Mutating a minibinder against a histidine-containing phosphotransfer protein

A phenylalanine stands out on the helical face of this target, a histidine-containing phosphotransfer protein from flowering plants (Mesangiospermae). Leucines and a valine lie near it, with acidic side chains around them. The binder is a helical minibinder of 64 residues. Every structure and outcome here is a model's prediction, not a measurement.

Target sequence: MEARLLQRELMELTARVLEEGVLDKQFLEIQTLRDEDNPNFPAEVVALFFEDAQKLINELTKALQQGQNYVDFGKIGADAHQLKGSSASVGAKRITDLCIAFRGFCDQLNVEGCCGCLQQLHYEFSLTKNKLESIFKLEKQILAGGGMLPGM

Starting design, the first running best: MSAEIAEIARQFVILLFIFDMIERRLRDNEDNDEERDRLRSILDRLRRYVERTLRKYEEALAEQ

The two are predicted to dock like this:
């Protein structure tokens, strides 16, 4: 009974984040990393992404605080490229799209555009992290109750 | 290319990005043995996943 309720909640939350575009179908591919011996492995990989993304976002923030005439667009473009790749690999759709926009502003040497994207990136990273942590929390609860996860 | 081979190729692309994240973290944590051990444990499990994925690829090719 409890496992079926939690499984329904997991399915509904996952469908909602895909529908809202917070995550894309690549997230479903990352979930295939789990097996019977390592059911929480996708969560561990996504935790690496959170750590990596936080570091890169902090570096972007620091670089844009140096004033308009001192911004190193090559550096922040490269950081955004790295964040784009890692966010895409875990299916973090909105973060990926913001990185694409950020790199576009870098190409234009547009500091104001970069700063606007960075403000949105802070927000979307926090939102995406919250949603993914909720998904993995439900997964752990299902497993602790002896239930099965989708695709296992 | 078959649908099975295309899916396996997509899995390799995912693995490359994950390996890149781990390698960058290892470089940034030269003096943190606990974090390096965690990262190496993750890396070892990814290598096993790669081996499974390579076996699936080889089997798919043999059936063609």
């Amino acid at each position: 009974m409890e496992a079926r309720l939690l499984q329904r909640e997991l399915m509904e939350l996952t469908a909602r984040v895909l529908e809202e575009g917070v995550l894309d179908k690549q997230f479903l591919e990352i979930q295939t990393l789990r097996d019977e011996d390592n059911p929480n492995f996708p969560a561990e990989v996504v935790a690496l992404f959170f750590e990596d993304a936080q570091k890169l976002i902090n570096e972007l923030t620091k670089a844009l605080q140096q004033g308009q005439n001192y911004v190193d667009f090559g550096k922040i473009g490269a950081d955004a490229h790295q964040l784009k790749g890692s966010s895409a690999s875990v299916g973090a759709k909105r973060i990926t799209d913001l990185c694409i926009a950020f790199r576009g502003f870098c190409d234009q040497l547009n500091v104001e555009g970069c700063c606007g994207c960075l403000q949105q990136l802070h927000y979307e990273f926090s939102l995406t992290k919250n949603k993914l942590e909720s998904i993995f929390k439900l997964e752990k609860q299902i497993l602790a109750g002896g239930g099965m996860l989708p695709g296992m | 290319m078959s649908a099975e081979i295309a899916e396996i190729a997509r899995q390799f692309v995912i693995l490359l990005f994950i390996f890149d994240m781990i390698e960058r973290r290892l470089r940034d944590n030269e003096d943190n043995d606990e974090e390096r051990d965690r990262l190496r444990s993750i890396l070892d499990r990814l290598r096993r996943y790669v081996e499974r994925t390579l076996r699936k690829y080889e089997e798919a090719l043999a059936e063609q």

Mutant 1. Changing glutamate 7 to leucine and arginine 25 to tyrosine is predicted to hurt binding. Both sit on binder helix 1. Leu7 removes a negative charge near target Glu29 but hardly reaches that residue, while Tyr25 trades a salt bridge with target Glu51 for a hydrogen bond. The two effects cannot be separated.

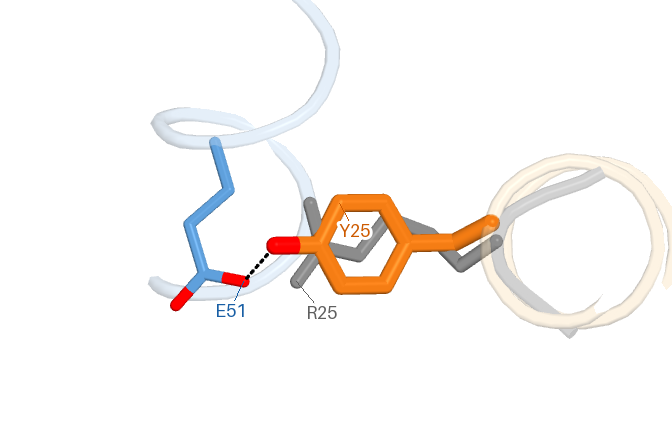
Arginine 25 to tyrosine, with the old side chain in gray, the new one in orange and target Glu51 in blue. Only one of the repeated predictions is pictured each time, with dashes for its possible hydrogen bonds; only those that persist from model to model count as bonds in the text.

Mutant 2. The variant with isoleucine 22 to methionine and arginine 25 to asparagine binds worse in the model. Binder Met22 rests against target Leu48, as isoleucine does. Asn25 also meets that leucine and holds target Glu51 by a hydrogen bond instead of a salt bridge. Either mutation could be responsible.

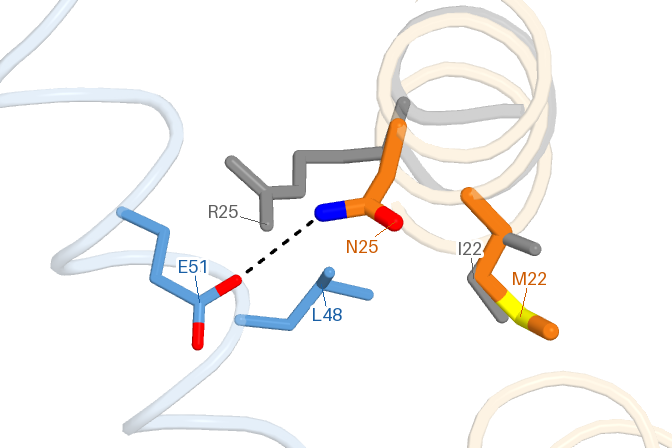
Arginine 25 to asparagine and isoleucine 22 to methionine, with target Leu48 and Glu51.

Mutant 3. Two changes are made, glutamine 11 to asparagine and leucine 39 to arginine, and the predicted outcome is a decline. Originally, binder Gln11 grazes target Thr32, and Leu39, on helix 2, grazes target Leu48. The mutant cannot be placed reliably, so its contacts offer no explanation.

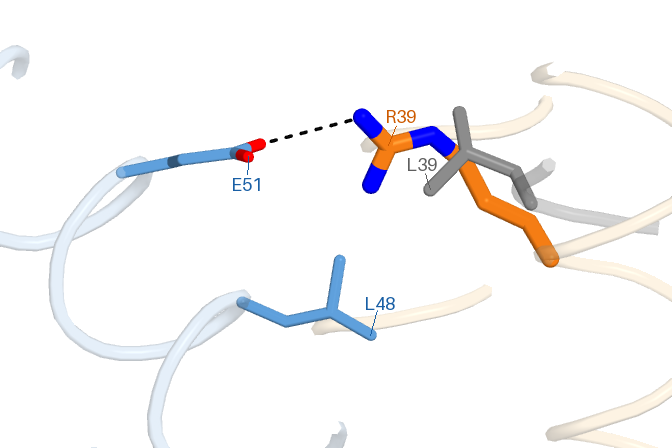
Leucine 39 to arginine, with target Leu48 and Glu51.

Mutant 4. Computed binding after arginine 25 to tryptophan and arginine 38 to isoleucine is weaker. The two arginines, one on each binder helix, form salt bridges with target Glu51. Losing both may matter, but the mutant's position is too uncertain to tell.

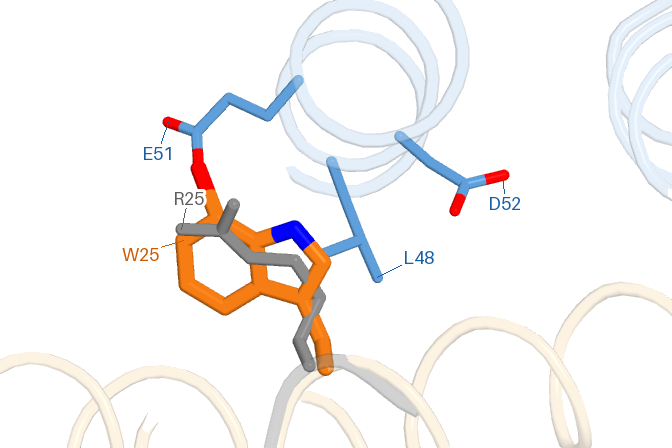
Arginine 25 to tryptophan, with target Leu48, Glu51 and Asp52.

Mutant 5. Arginine 24 to asparagine with arginine 52 to glutamate, against the running best: predicted weaker. Binder Asn24 loses the salt bridge to target Asp52 and most of the contact with target Gln82. On helix 2, Glu52 turns a salt bridge with target Asp35 into a meeting of like charges. Both plausibly cost attraction.

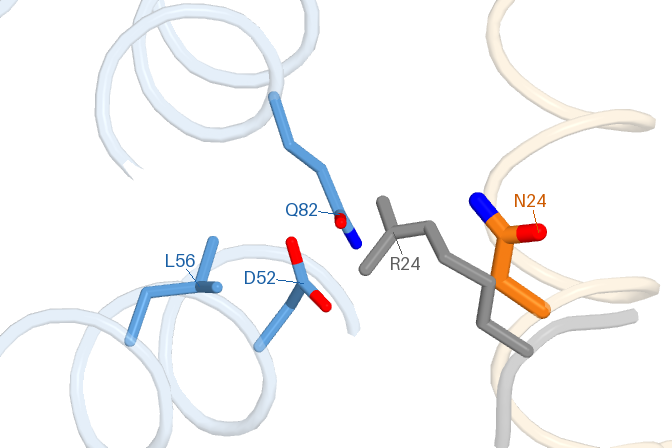
Arginine 24 to asparagine, with target Asp52, Leu56 and Gln82.

Mutant 6. Arginine 24 to glutamate, alone, seems to hurt modelled binding. The salt bridge to target Asp52 disappears, binder Met21 leaves target Phe49 and Asp52, and binder Asp28 loses its bridge to target Lys55. Despite small gains elsewhere, the result suggests that a long, positive side chain anchors this stretch of helix 1.

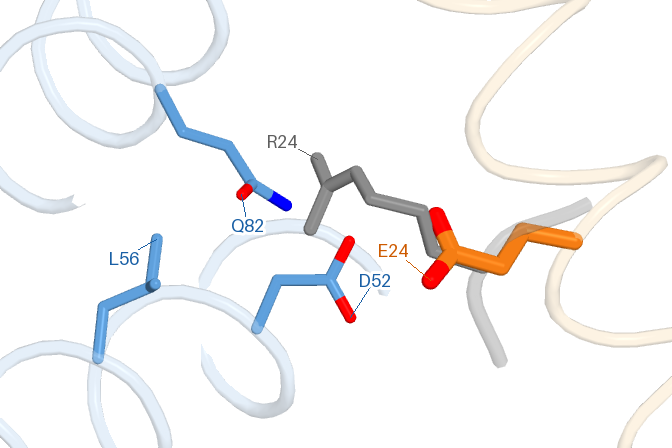
Arginine 24 to glutamate, with target Asp52, Leu56 and Gln82.

Mutant 7. The variant with arginine 24 to isoleucine and arginine 45 to methionine is expected to bind worse. Ile24 cannot pair with target Asp52. Met45, on helix 2, still lies against target Asn38 and Phe41 but forfeits the salt bridge to target Glu44. Binder Met21 also loses its packing, which may add to the cost.

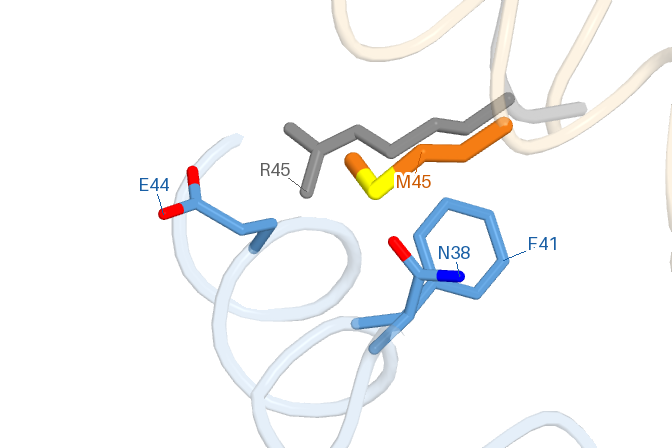
Arginine 45 to methionine, with target Asn38, Phe41 and Glu44.

Mutant 8. A single change is made, arginine 25 to asparagine, and predicted binding is about unchanged. Asn25 leaves target Glu51 to touch target Leu48 and hydrogen-bond to target Lys55, while binder Ile22 loses that leucine. The Arg25 salt bridge therefore looks replaceable, pointing to Met22 as the liability in mutant 2. The starting design remains the running best.

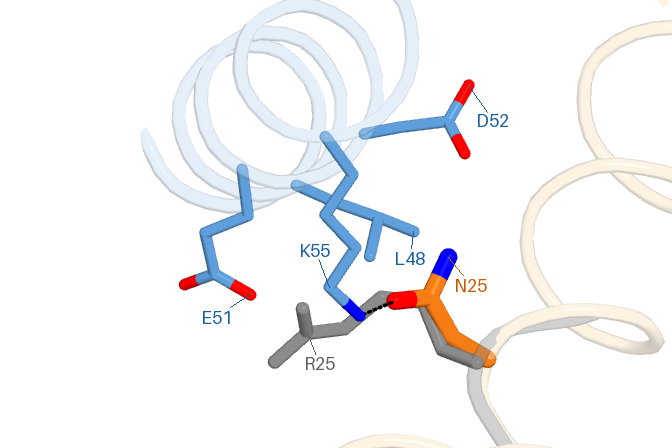
Arginine 25 to asparagine, with target Leu48, Glu51, Asp52 and Lys55.

Mutant 9. Predicted binding after isoleucine 14 to asparagine and arginine 45 to histidine is stronger. Asn14, on helix 1, keeps the contact with target Gln26 and adds a hydrogen bond to it. His45 gives up the bridge to target Glu44, stays against target Phe41 and hydrogen-bonds to the backbone of target Leu33. Either new bond could explain the gain, and both mutations are carried forward.

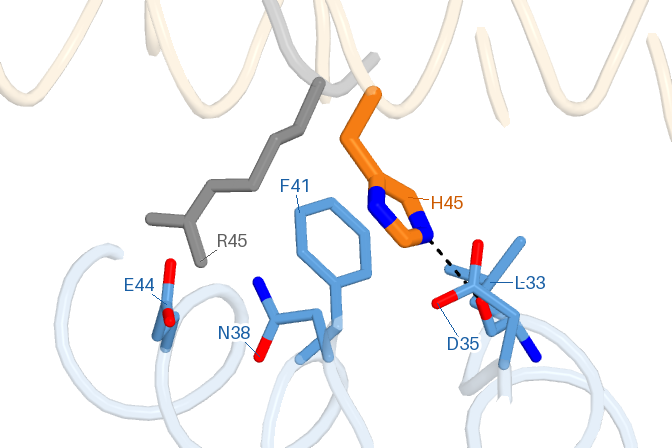
Arginine 45 to histidine, with target Leu33, Asp35, Asn38, Phe41 and Glu44.

Mutant 10. Isoleucine 42 to methionine, against the running best: equivalent in the model. On helix 2, the longer side chain adds target Glu44 and Val45 to its contacts with target Phe41 and Leu48. Binder Arg38 meanwhile loses its bridge to target Glu51, perhaps offsetting the gain. The mutation is not kept.

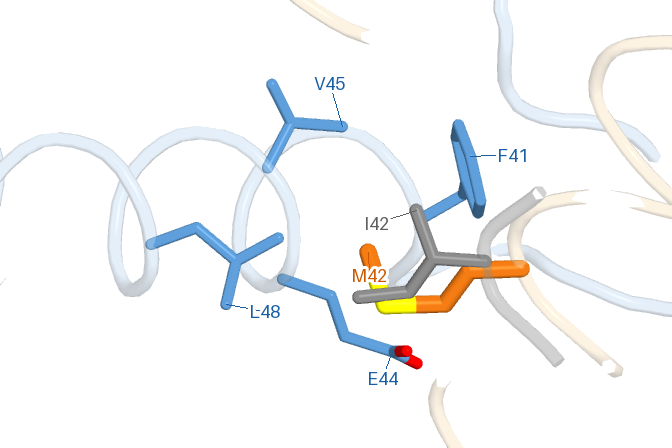
Isoleucine 42 to methionine, with target Phe41, Glu44, Val45 and Leu48.

Mutant 11. Arginine 25 to tryptophan with arginine 48 to lysine appears to hurt computed binding. Trp25 gives up its salt bridge to spread over target Leu48, Glu51, Asp52 and Lys55, hydrogen-bonding to the aspartate. Binder position 48 has no lasting contact either way. Losses elsewhere may count for more: binder Met21 leaves target Ser86, and binder Arg52 no longer pairs with target Asp35.

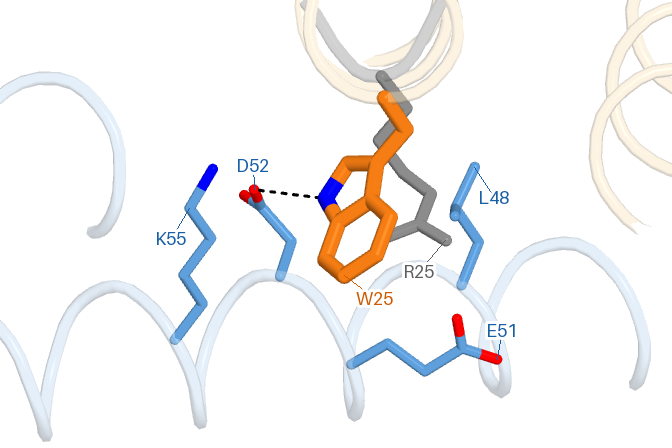
Arginine 25 to tryptophan, with target Leu48, Glu51, Asp52 and Lys55.

Mutant 12. The variant with arginine 38 to glutamate and tyrosine 49 to histidine is predicted to bind far worse. Glu38 loses the bridge to target Glu51 and finds no steady partner, while His49 still touches target Leu33 with a smaller ring. Added negative charge near an acidic surface, reduced hydrophobic cover, or both may be to blame.

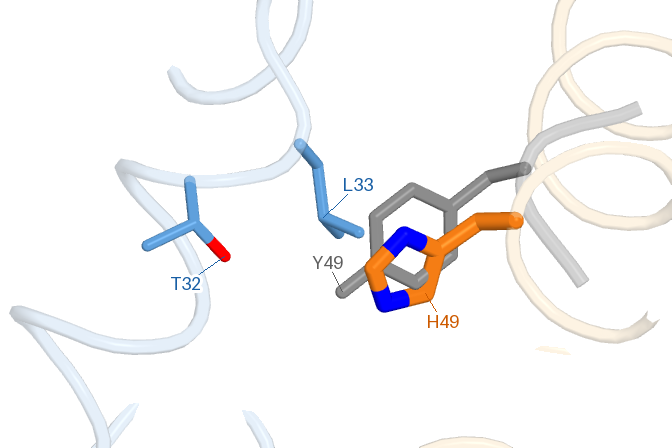
Tyrosine 49 to histidine, with target Thr32 and Leu33.

Mutant 13. Two changes are made, arginine 25 to tryptophan and isoleucine 42 to methionine, and the computed outcome is an improvement. Trp25 covers target Leu48, Glu51 and Asp52 and hydrogen-bonds to the last, while Met42 lies on target Phe41, Glu44 and Val45. Both salt bridges to target Glu51 are gone. Since Met42 alone is neutral and Trp25 fares worse in its other pairings, the gain may depend on the combination. Both are carried forward.

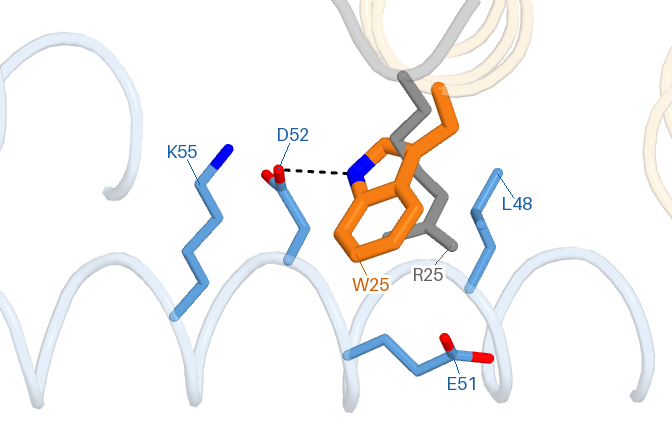
Arginine 25 to tryptophan, with target Leu48, Glu51, Asp52 and Lys55.

Mutant 14. Modelled binding after histidine 45 to leucine and tyrosine 49 to leucine is far weaker. The leucines still touch target Asn38, Phe41 and Leu33, but hydrogen bonds to the target's Leu33 backbone, Asn38 and Thr32 vanish. This end of the site seems to need polar groups, rings or both.

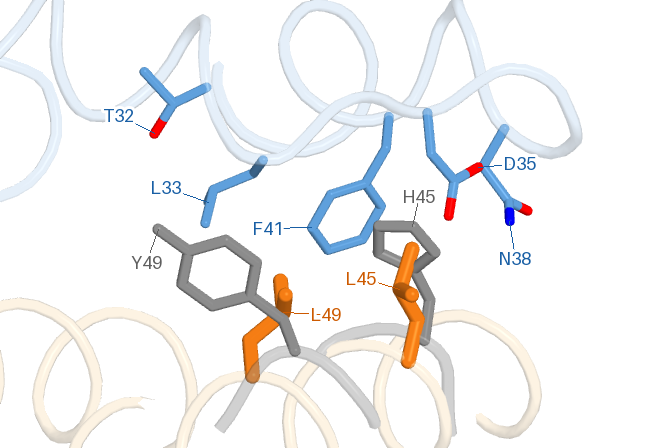
Histidine 45 and tyrosine 49 to leucine, with target Thr32, Leu33, Asp35, Asn38 and Phe41.

Mutant 15. Arginine 24 to tyrosine with leucine 39 to asparagine, against the running best: predicted far weaker. Tyr24 loses the bridge to target Asp52, and polar Asn39 only brushes target Leu48, where leucine makes good contact. The binder shifts on the target, possibly because both helices lose a hold.

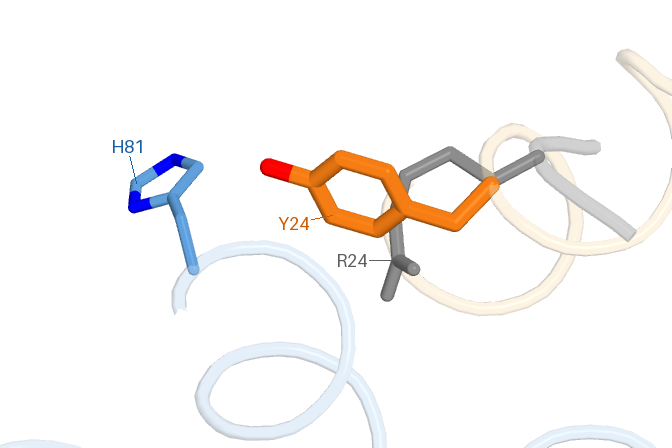
Arginine 24 to tyrosine, with the old binder laid onto the new pose and target His81 drawn.

Mutant 16. Isoleucine 18 to methionine is predicted to help binding. From helix 1, isoleucine touches target Val45 and Ser89. Methionine keeps both and also reaches target Ile30, Leu33 and Phe41, so its flexible, unbranched chain probably fills this hydrophobic patch better. Binder Arg24 also gains a hydrogen bond to target Ser86. The mutation is carried forward.

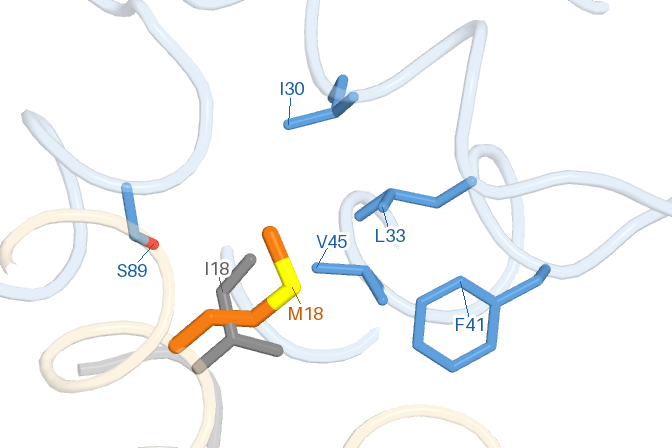
Isoleucine 18 to methionine, with target Ile30, Leu33, Phe41, Val45 and Ser89.

Mutant 17. The glutamine 11 to phenylalanine variant binds about as well in the model. Where glutamine only skims target Glu29, the ring rests on target Gln26 and Glu29. Binder Met18, however, loses target Ile30 and Phe41, which may cancel the benefit. The mutation is not kept.

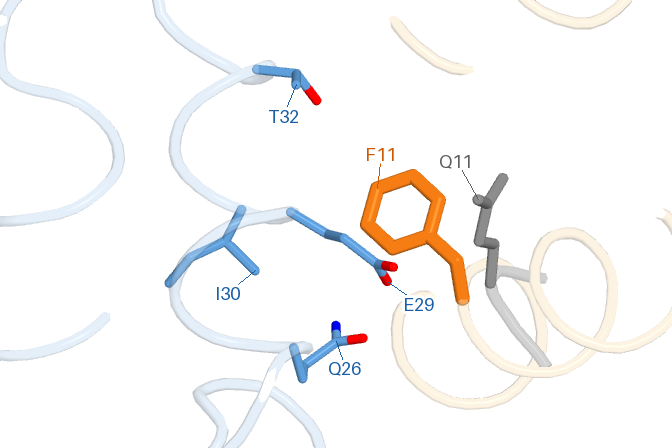
Glutamine 11 to phenylalanine, with target Gln26, Glu29, Ile30 and Thr32.

The best design overall is mutant 16, which carries Asn14, Met18, Trp25, Met42 and His45. Its interface is modelled with confidence, and it is predicted to bind far better than the start.

Final sequence: MSAEIAEIARQFVNLLFMFDMIERWLRDNEDNDEERDRLRSMLDHLRRYVERTLRKYEEALAEQ

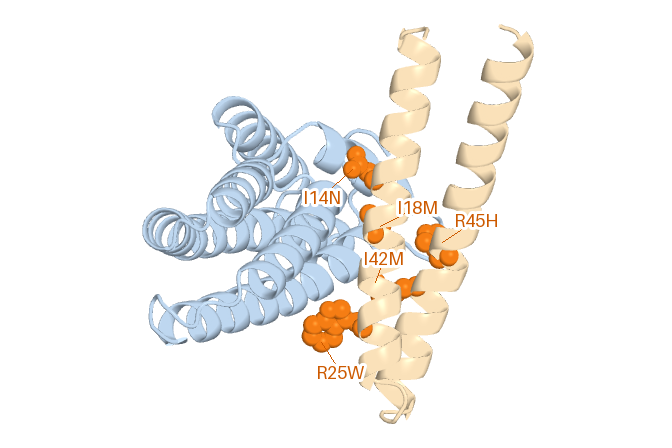
The final complex, with the target pale blue, the binder pale orange and side chains that differ from the start as orange spheres.

The predictions favor a hydrophobic center over target Leu33, Phe41, Val45 and Leu48. Methionine at binder position 18 is the one gain traced to a single mutation, and binder Met21, Ile22, Leu39 and Leu46 supply further packing. Binder Trp25 and Met42 are favored as a pair.

Around that center, they favor matched polar groups: binder Arg24 against target Asp52, and, tested together, Asn14 bonding to target Gln26 and His45 to the target's Leu33 backbone. Binder Tyr49 is best left on target Leu33. They disfavor every mutant that replaces binder Arg24, Arg38, Leu39 or Tyr49, although only Arg24 is tested alone. They also argue against new glutamates facing the target's acidic residues, and against exchanging the hydrogen-bonding rings at binder positions 45 and 49 for leucines.